How can a binder grip a surface where hydrophobic side chains lie among charged ones and bare backbone groups? Water has to be displaced, and each polar group that loses it needs a new partner. The site here, made of helix, loop and strand on a metal ABC transporter ATPase from Bacillaceae, poses this problem to a nanobody.

The target sequence, possibly a single domain of the protein: MLHKVKELQLANRMKKVLKRHGIEIAHQIPGRIRLKSPVWRNNPQMVNPLIQQFKNETRIFSIEYTAETGSLLINYDHSPVDHVMQLEAWVEKIESVSFEGEKR

The starting nanobody: EVQLLESGGGEVQPGGSLRLSCAASGFTFSDSRMSWYRQAPGKQREWVSTIFASGSTEYAESVKGRFTISRDNAKNTLYLQMSSLRAEDTAVYYCATLQLIIEPGGILLIQYWGQGTLVTVKP

Structure prediction before any mutation:
């Protein structure tokens, strides 16, 4: 029960962060999420730092960036035991990349 | 081509020990993050342990103090030393490595898996 409340709070926070940076969730099921943004199209220079933030995440099985569509397909471990902690860590990584993409 | 081959699984009494090995080829082993996962019958695959290229290690709470991950870069081999084994440790154990592939038109960060080795802790 507490895990579902925290999951909803984290999902809302993640949605807000993503929307602030023009990122939509194009598809989502447990263990798989597809993100899209027009600014990612043919722009690996912007996308590579985000992917690099996930290299040390033990729960990530794959991230596929498709330049032509500006999409990131993420497959991840949707284990209930650590799921809430993992979502929190991923939201923090998205926020940190956003700061690096800002002005001076 | 990335290949991972686990070995060392078998039957063991509670409290016993086993050492699992994973022979790796087709990538630069010493630069790679290496992990163990396990899957018990009827359950989802769960993370067990990771060793990074730096030699740093991380463990799931359920195995801390009982399992030790290590690597031998000269032999391209990953190990999992398991001790104080319990019935709940019964599972198929998988070796895994996360690889980054940069291609025209995209970037792929992807986990490769071995076929698994069965560990059975008898009641």
């Amino acid at each position: 029960m507490l895990h579902k409340v925290k999951e909803l709070q984290l999902a809302n926070r993640m949605k807000k962060v993503l929307k602030r940076h023009g990122i939509e969730i194009a598809h989502q099921i447990p263990g798989r999420i597809r993100l899209k943004s027009p600014v990612w199209r043919n722009n690996p220079q912007m996308v590579n730092p985000l992917i690099q933030q996930f290299k040390n995440e033990t729960r990530i099985f794959s991230i596929e960036y498709t330049a032509e569509t500006g999409s990131l397909l993420i497959n991840y471990d949707h284990s209930p035991v650590d799921h809430v902690m993992q979502l929190e860590a991923w939201v923090e990584k998205i926020e940190s990349v956003s700061f690096e993409g800002e002005k001076r | 081509e990335v290949q991972l081959l686990e070995s060392g699984g078998g039957e063991v009494q509670p409290g016993g020990s086993l050492r699992l090995s994973c022979a790796a080829s087709g990538f630069t082993f010493s630069d790679s993050r290496m992990s163990w996962y396990r899957q018990a019958p009827g359950k989802q695959r769960e993370w067990v342990s990771t060793i990074f290229a730096s030699g740093s290690t991380e463990y799931a709470e359920s195995v801390k103090g009982r399992f030790t991950i290590s690597r031998d870069n000269a032999k391209n081999t990953l190990y999992l030393q398991m001790s104080s084994l319990r019935a709940e440790d019964t599972a198929v154990y998988y070796c895994a490595t996360l690889q980054l592939i940069i291609e025209p038109g995209g970037i792929l960060l992807i986990q490769y898996w071995g076929q698994g080795t069965l560990v059975t802790v008898k009641p």

All structures and binding effects below are predicted by computation, and none is measured. Residues are numbered sequentially along each chain, not by an antibody scheme. Every replacement is in the binder, and each trial is compared with the parent sequence, meaning the best design up to that point.

Trial 1. Suppose you are deciding whether to order the L108R variant. Does it bind better or worse than the parent sequence?

Result: Neither; predicted binding is about the same, and L108 stays. Leucine and arginine at this CDR3 position both rest against target E64, so offering the opposite charge brings no evident benefit. Binder L109 also picks up a contact with target F54.

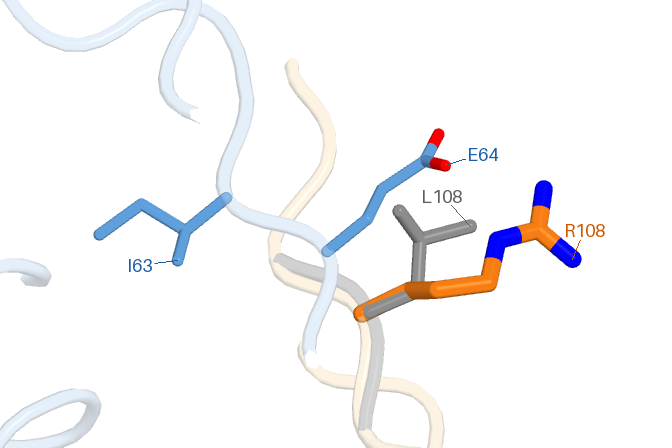
L108R beside target I63 and E64, with the old side chain in gray, the new one in orange and target residues in blue. These views use one predicted model apiece and draw its polar contacts as dashes; the text follows the consensus of the predictions, so the two can differ.

Trial 2. Does binding get worse or better with G106E+I107N?

Result: Far worse, the prediction says. In the parent's CDR3, G106 only grazes target Y65 and A67, while I107 nestles among target P44, N48, I51 and Y65 and pairs its backbone with Y65. The variant cannot be placed reliably. Putting a polar amide in that largely hydrophobic niche is a plausible cause, but the two replacements are not separated.

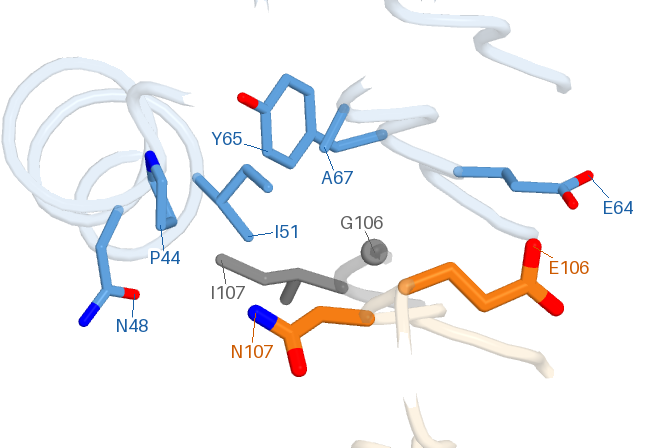
G106E+I107N laid onto the earlier design's pose, with target P44, N48, I51, E64, Y65 and A67.

Trial 3. Does L100W improve recognition of the target?

Result: No, predicted recognition worsens greatly. L100 in CDR3 just brushes target I51 and Q52, and the tryptophan variant has no dependable binding geometry. The larger ring may not fit, though such light contacts do not explain so large a loss.

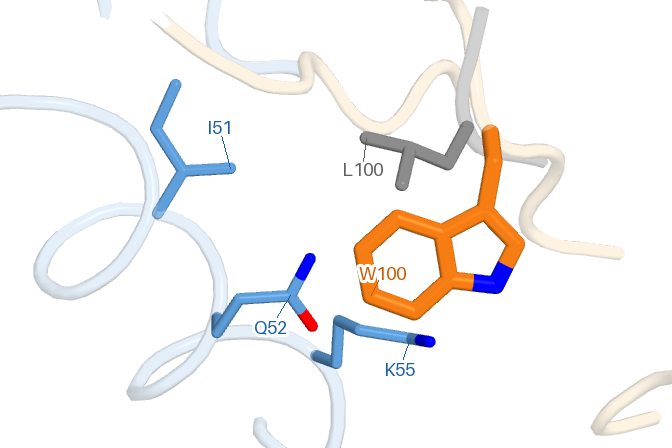
L100W laid onto the earlier design's pose, with target I51, Q52 and K55.

Trial 4. Gain, loss or no change from G106N?

Result: A predicted loss. The glycine makes only glancing contact with target Y65 and A67. With asparagine the binder's placement becomes uncertain, so the contacts offer no explanation.

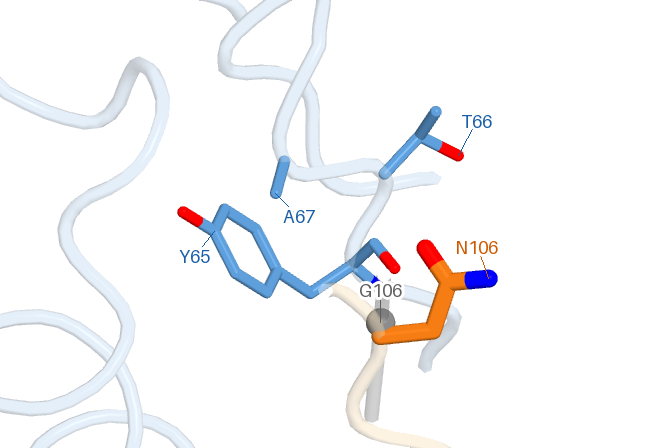
G106N with target Y65, T66 and A67.

Trial 5. Would an E58Y+L108R variant bind better or worse than the parent sequence?

Result: Worse; predicted binding drops. Binder E58 in CDR2 scarcely reaches target T58, binder L108 lies against target E64, and the variant settles into no trustworthy pose. Since L108R alone is neutral, suspicion falls on E58Y or on the combination.

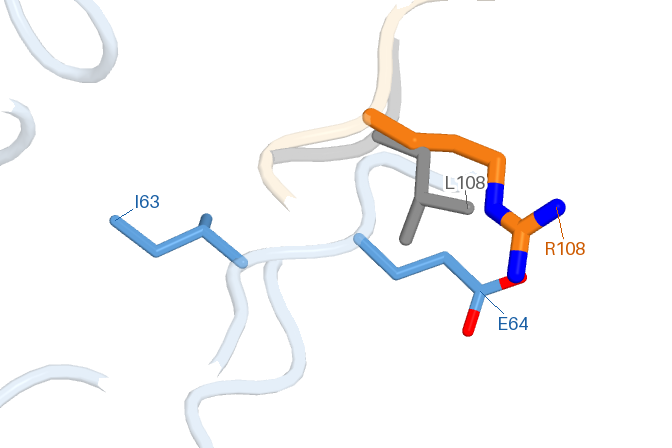
The L108R replacement with target I63 and E64.

Trial 6. Is binding to the target worse or better with G106T?

Result: Better, most likely, according to the prediction. Where glycine only skims target Y65 and A67, threonine forms a hydrogen bond to the Y65 backbone. Its branched side chain also favors an extended strand more than glycine or asparagine does, which may help this stretch of CDR3 align with the target's strand. G106T is carried forward.

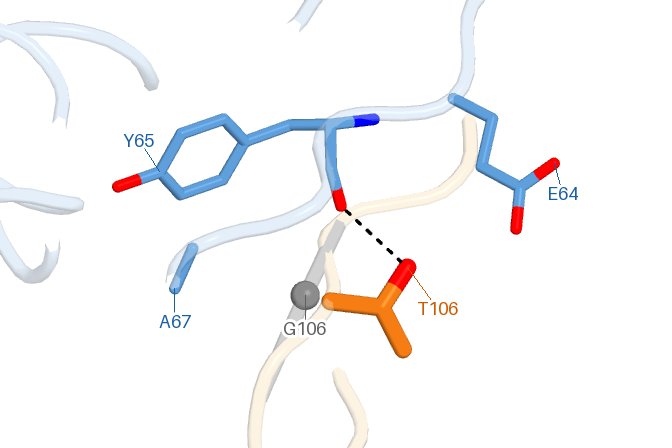
G106T with target E64, Y65 and A67.

Trial 7. Does Q111N confer better recognition of the target?

Result: Yes, computed recognition improves. This CDR3 position keeps its backbone hydrogen bond with target F61 as the side chain shortens, and framework Q44 of the binder comes to lie against target H78. That contact may contribute, but nothing at position 111 itself explains the gain. Q111N joins G106T in the parent sequence.

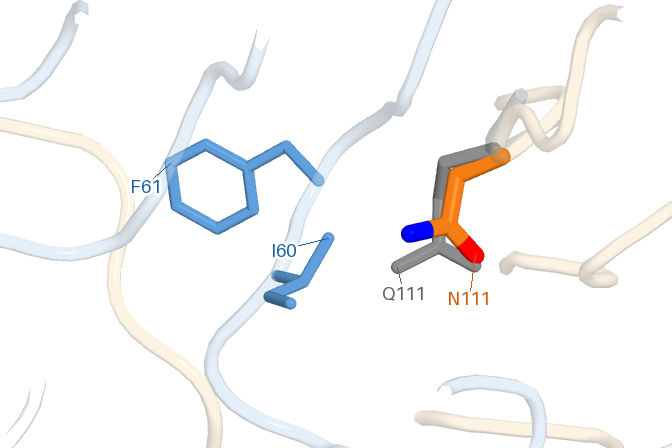
Q111N with target I60 and F61.

Trial 8. Is F52N a gain, a loss or no change?

Result: A loss in predicted binding. The CDR2 phenylalanine leans on target N56, whereas asparagine holds no lasting contact. Binder T50 also loses touch with target T58. Binder R33 gains packing and a hydrogen bond to the backbone at target N56, but these apparently do not make up for the ring's broad surface.

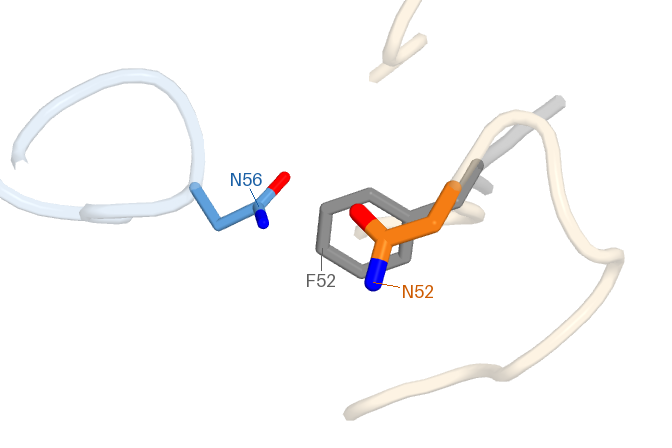
F52N with target N56.

Trial 9. If you order the R33W variant, should you expect better or worse binding?

Result: Much worse; predicted binding drops steeply. R33 in CDR1 donates hydrogen bonds to the backbone of target K55 and E57, and with tryptophan no convincing complex emerges. A rigid, bulky ring is probably ill suited to reaching those carbonyl oxygens.

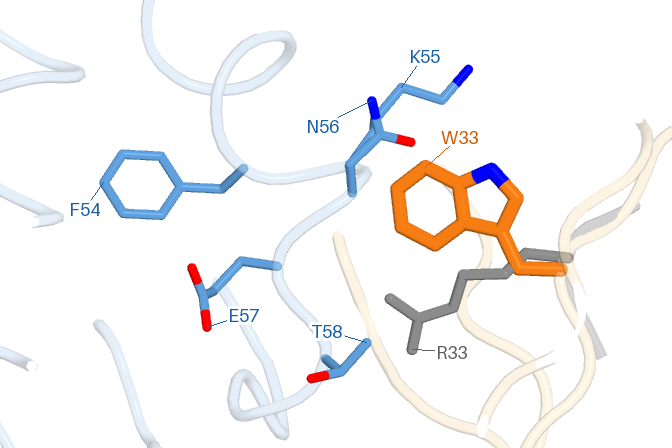
R33W with target F54, K55, N56, E57 and T58.

Trial 10. Does R33Y make binding worse or better?

Result: Far worse, as modelled. Tyrosine also leaves the pose unresolved, where arginine bonds to the backbone of target K55 and E57. Its hydroxyl can donate a hydrogen bond, so the geometry of the donor probably matters as well as its presence.

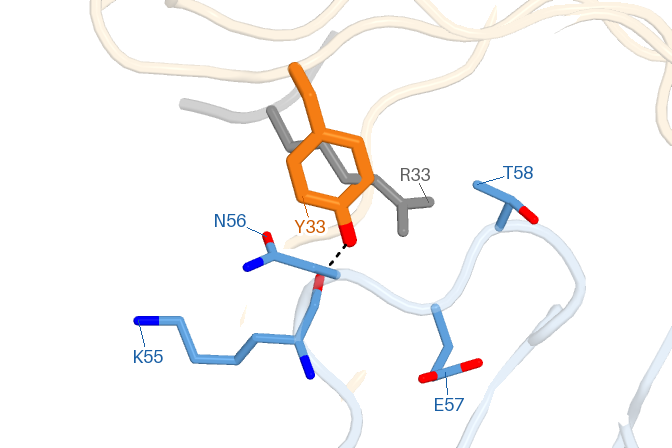
R33Y with target K55, N56, E57 and T58.

Trial 11. Is the target recognized better with L109T?

Result: No, predicted recognition worsens sharply. L109 in CDR3 sits among target I51, F54, K55 and I63, with its backbone paired to I63. The threonine variant cannot be positioned with confidence. A shorter, more polar side chain would likely leave this hydrophobic hollow underfilled.

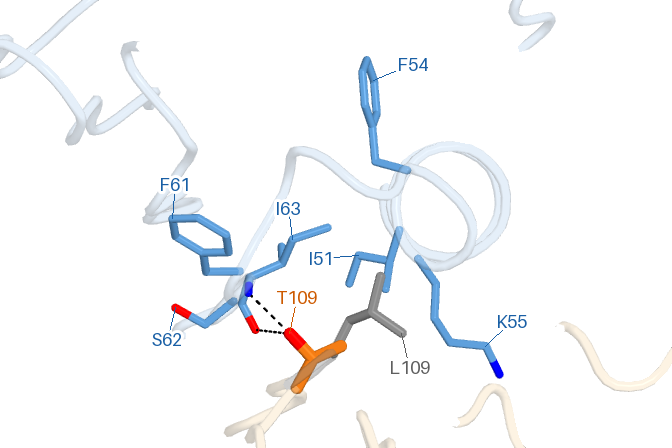
L109T with target I51, F54, K55, F61, S62 and I63.

Trial 12. Gain, loss or no change from G105Y?

Result: A computed loss. Both residues at this CDR3 position make a backbone hydrogen bond with target A67, and the ring adds no contact. The contacts do not account for the drop; perhaps the loop needs glycine's conformational freedom here.

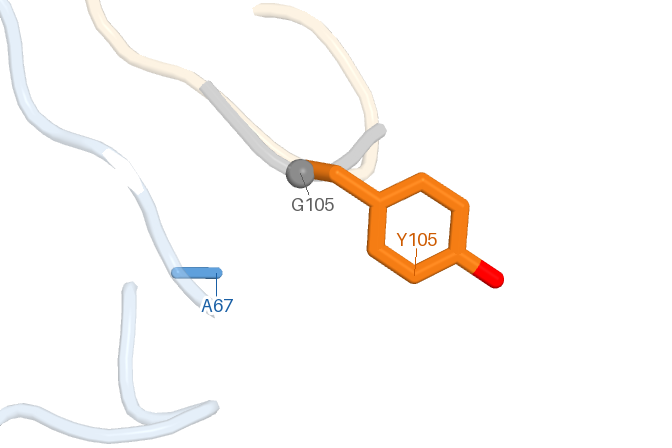
G105Y with target A67.

Trial 13. Does L98V+T106L bind better or worse than the parent sequence?

Result: Worse; predicted binding falls a long way. In CDR3, L98 presses against target K55, which the shorter valine hardly reaches. T106, only lightly touching target Y65 in this parent, becomes a leucine lying against target E64, and binder Q44 leaves target H78. Either replacement, or both, could be responsible.

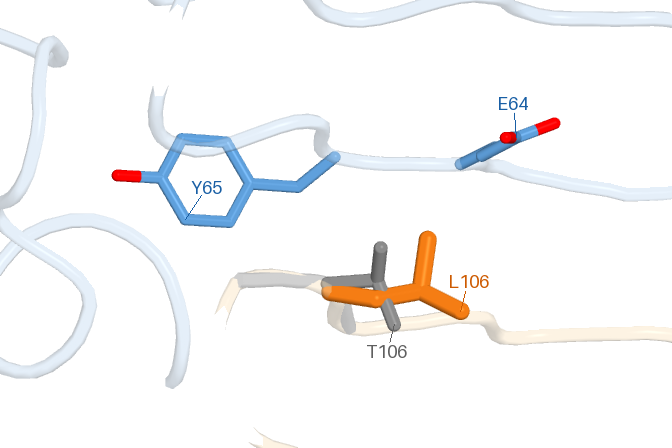
The T106L replacement with target E64 and Y65.

Trial 14. Will binding get worse or better with F52R+T106V?

Result: Most likely worse, going by the prediction. Arginine only grazes target N56, where phenylalanine fits closely. Valine keeps threonine's shape without its hydroxyl, and makes faint contact with target E64 as well as Y65. The looser fit at N56 recalls F52N, but this trial cannot assign the blame.

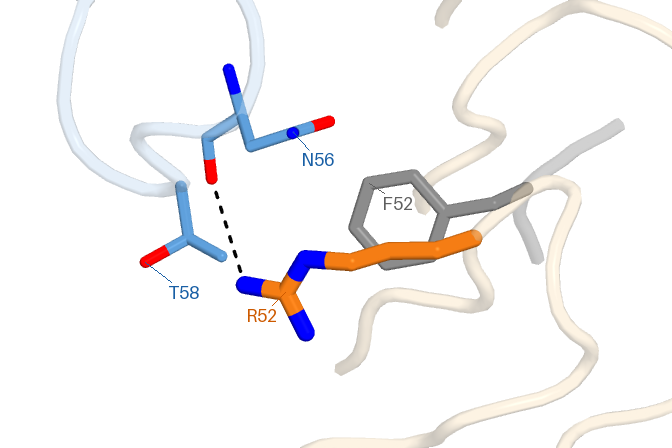
The F52R replacement with target N56 and T58.

Trial 15. Does R33N+N111V improve recognition of the target?

Result: Yes, predicted recognition improves. N33 keeps the hydrogen bond to the backbone of target K55 and trades the one to E57 for one to N56. V111 keeps the backbone pairing with target F61 and adds nonpolar contact with that residue. Binder L98 now also reaches target I60, while binder Q44 loses its hydrogen bond and packing with target H78. Neither replacement can be credited alone, and both are carried forward alongside G106T.

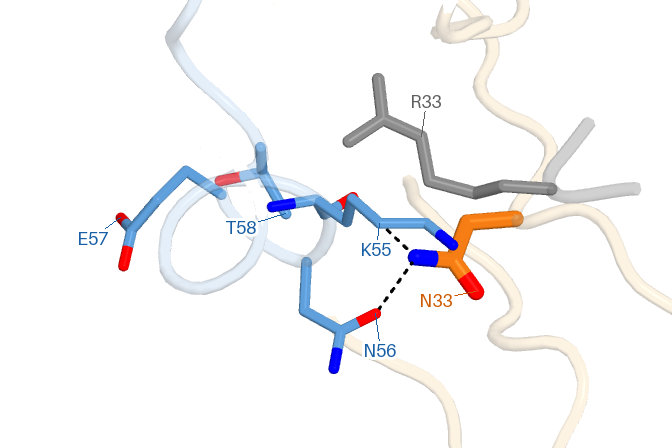
The R33N replacement with target K55, N56, E57 and T58.

Trial 16. Does I107Y bring a gain, a loss or no change?

Result: A large predicted loss. Tyrosine touches the same target residues as isoleucine, P44, N48, I51 and Y65, and retains the backbone pairing. Binder T106 regains its bond to the target Y65 backbone, while framework W47 parts from target T58. These changes hardly explain the size of the loss, though the larger ring may fit the niche poorly and shift the binder.

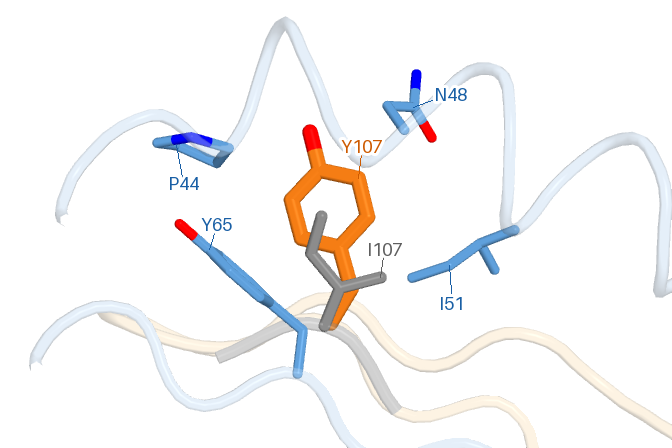
I107Y with target P44, N48, I51 and Y65.

Trial 17. You are considering the N33Y variant. Does it bind better or worse than the parent sequence?

Result: Worse; computed binding drops. Tyrosine lies against target K55 and N56 but lacks asparagine's hydrogen bonds to them. Together with R33W and R33Y, this suggests that aromatic contact is a poor substitute for hydrogen bonding here.

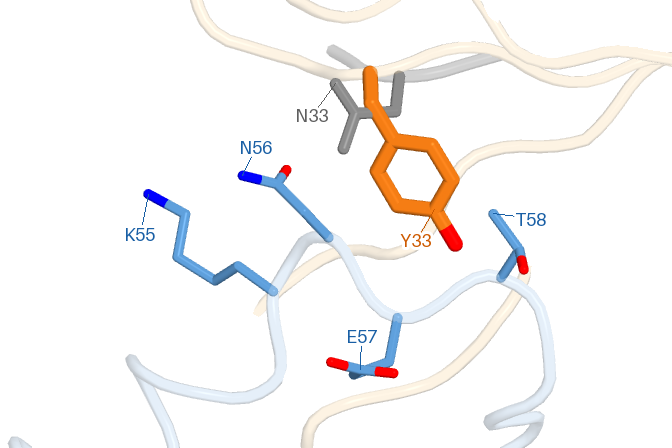
N33Y with target K55, N56, E57 and T58.

Trial 18. Is binding worse or better with L98R?

Result: It is expected to be far worse. Leucine fits against target K55 and I60. Arginine instead contacts target T58 and bonds to the backbone of E57, T58 and I60, while binder N33 loses its bond to the target K55 backbone. The new hydrogen bonds probably fail to repay the cost of burying a charge and giving up the old contacts.

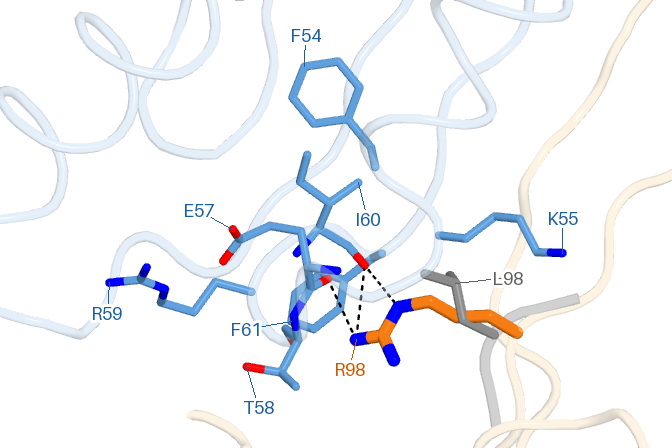
L98R with target F54, K55, E57, T58, R59, I60 and F61.

The best design overall comes from trial 15 and differs from the start by R33N+G106T+Q111V. It is predicted to bind far better than the start, with moderate confidence in the modelled interface.

Its sequence: EVQLLESGGGEVQPGGSLRLSCAASGFTFSDSNMSWYRQAPGKQREWVSTIFASGSTEYAESVKGRFTISRDNAKNTLYLQMSSLRAEDTAVYYCATLQLIIEPGTILLIVYWGQGTLVTVKP

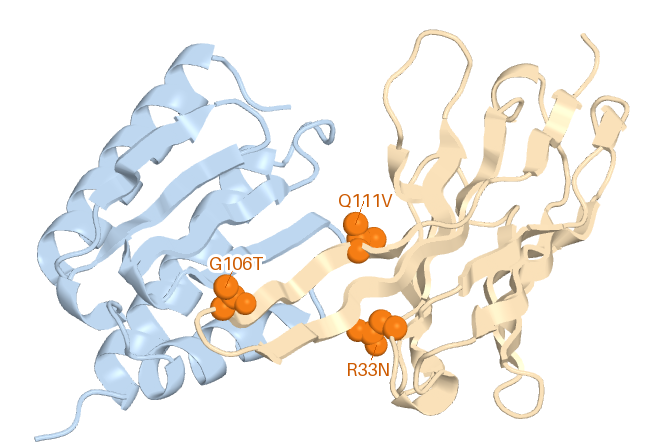
The whole final complex, with the target in pale blue, the binder in pale orange and the side chains that differ from the start as orange spheres.

For this target, the predictions favor a CDR3 that runs alongside the target's strand, with binder G105, I107, L109 and V111 pairing backbone to backbone with target A67, Y65, I63 and F61. They favor medium-sized aliphatic side chains at binder 98, 107 and 109, glycine at 105 and threonine at 106, although the threonine's hydrogen bond comes and goes. Position 111 does well with a compact residue, and 108 accepts leucine or arginine.

Around target K55 to T58, they favor a hydrogen-bond donor such as asparagine or arginine at binder 33 and phenylalanine at 52. Binder Y37, W47, T50 and W113 complete the interface at target T58 and F61, but go untested. The replacements to avoid, on these predictions, are large aromatics at binder 33, 100, 105 and 107, asparagine at 52 or 106, and polar or charged residues in place of the leucines at 98 and 109.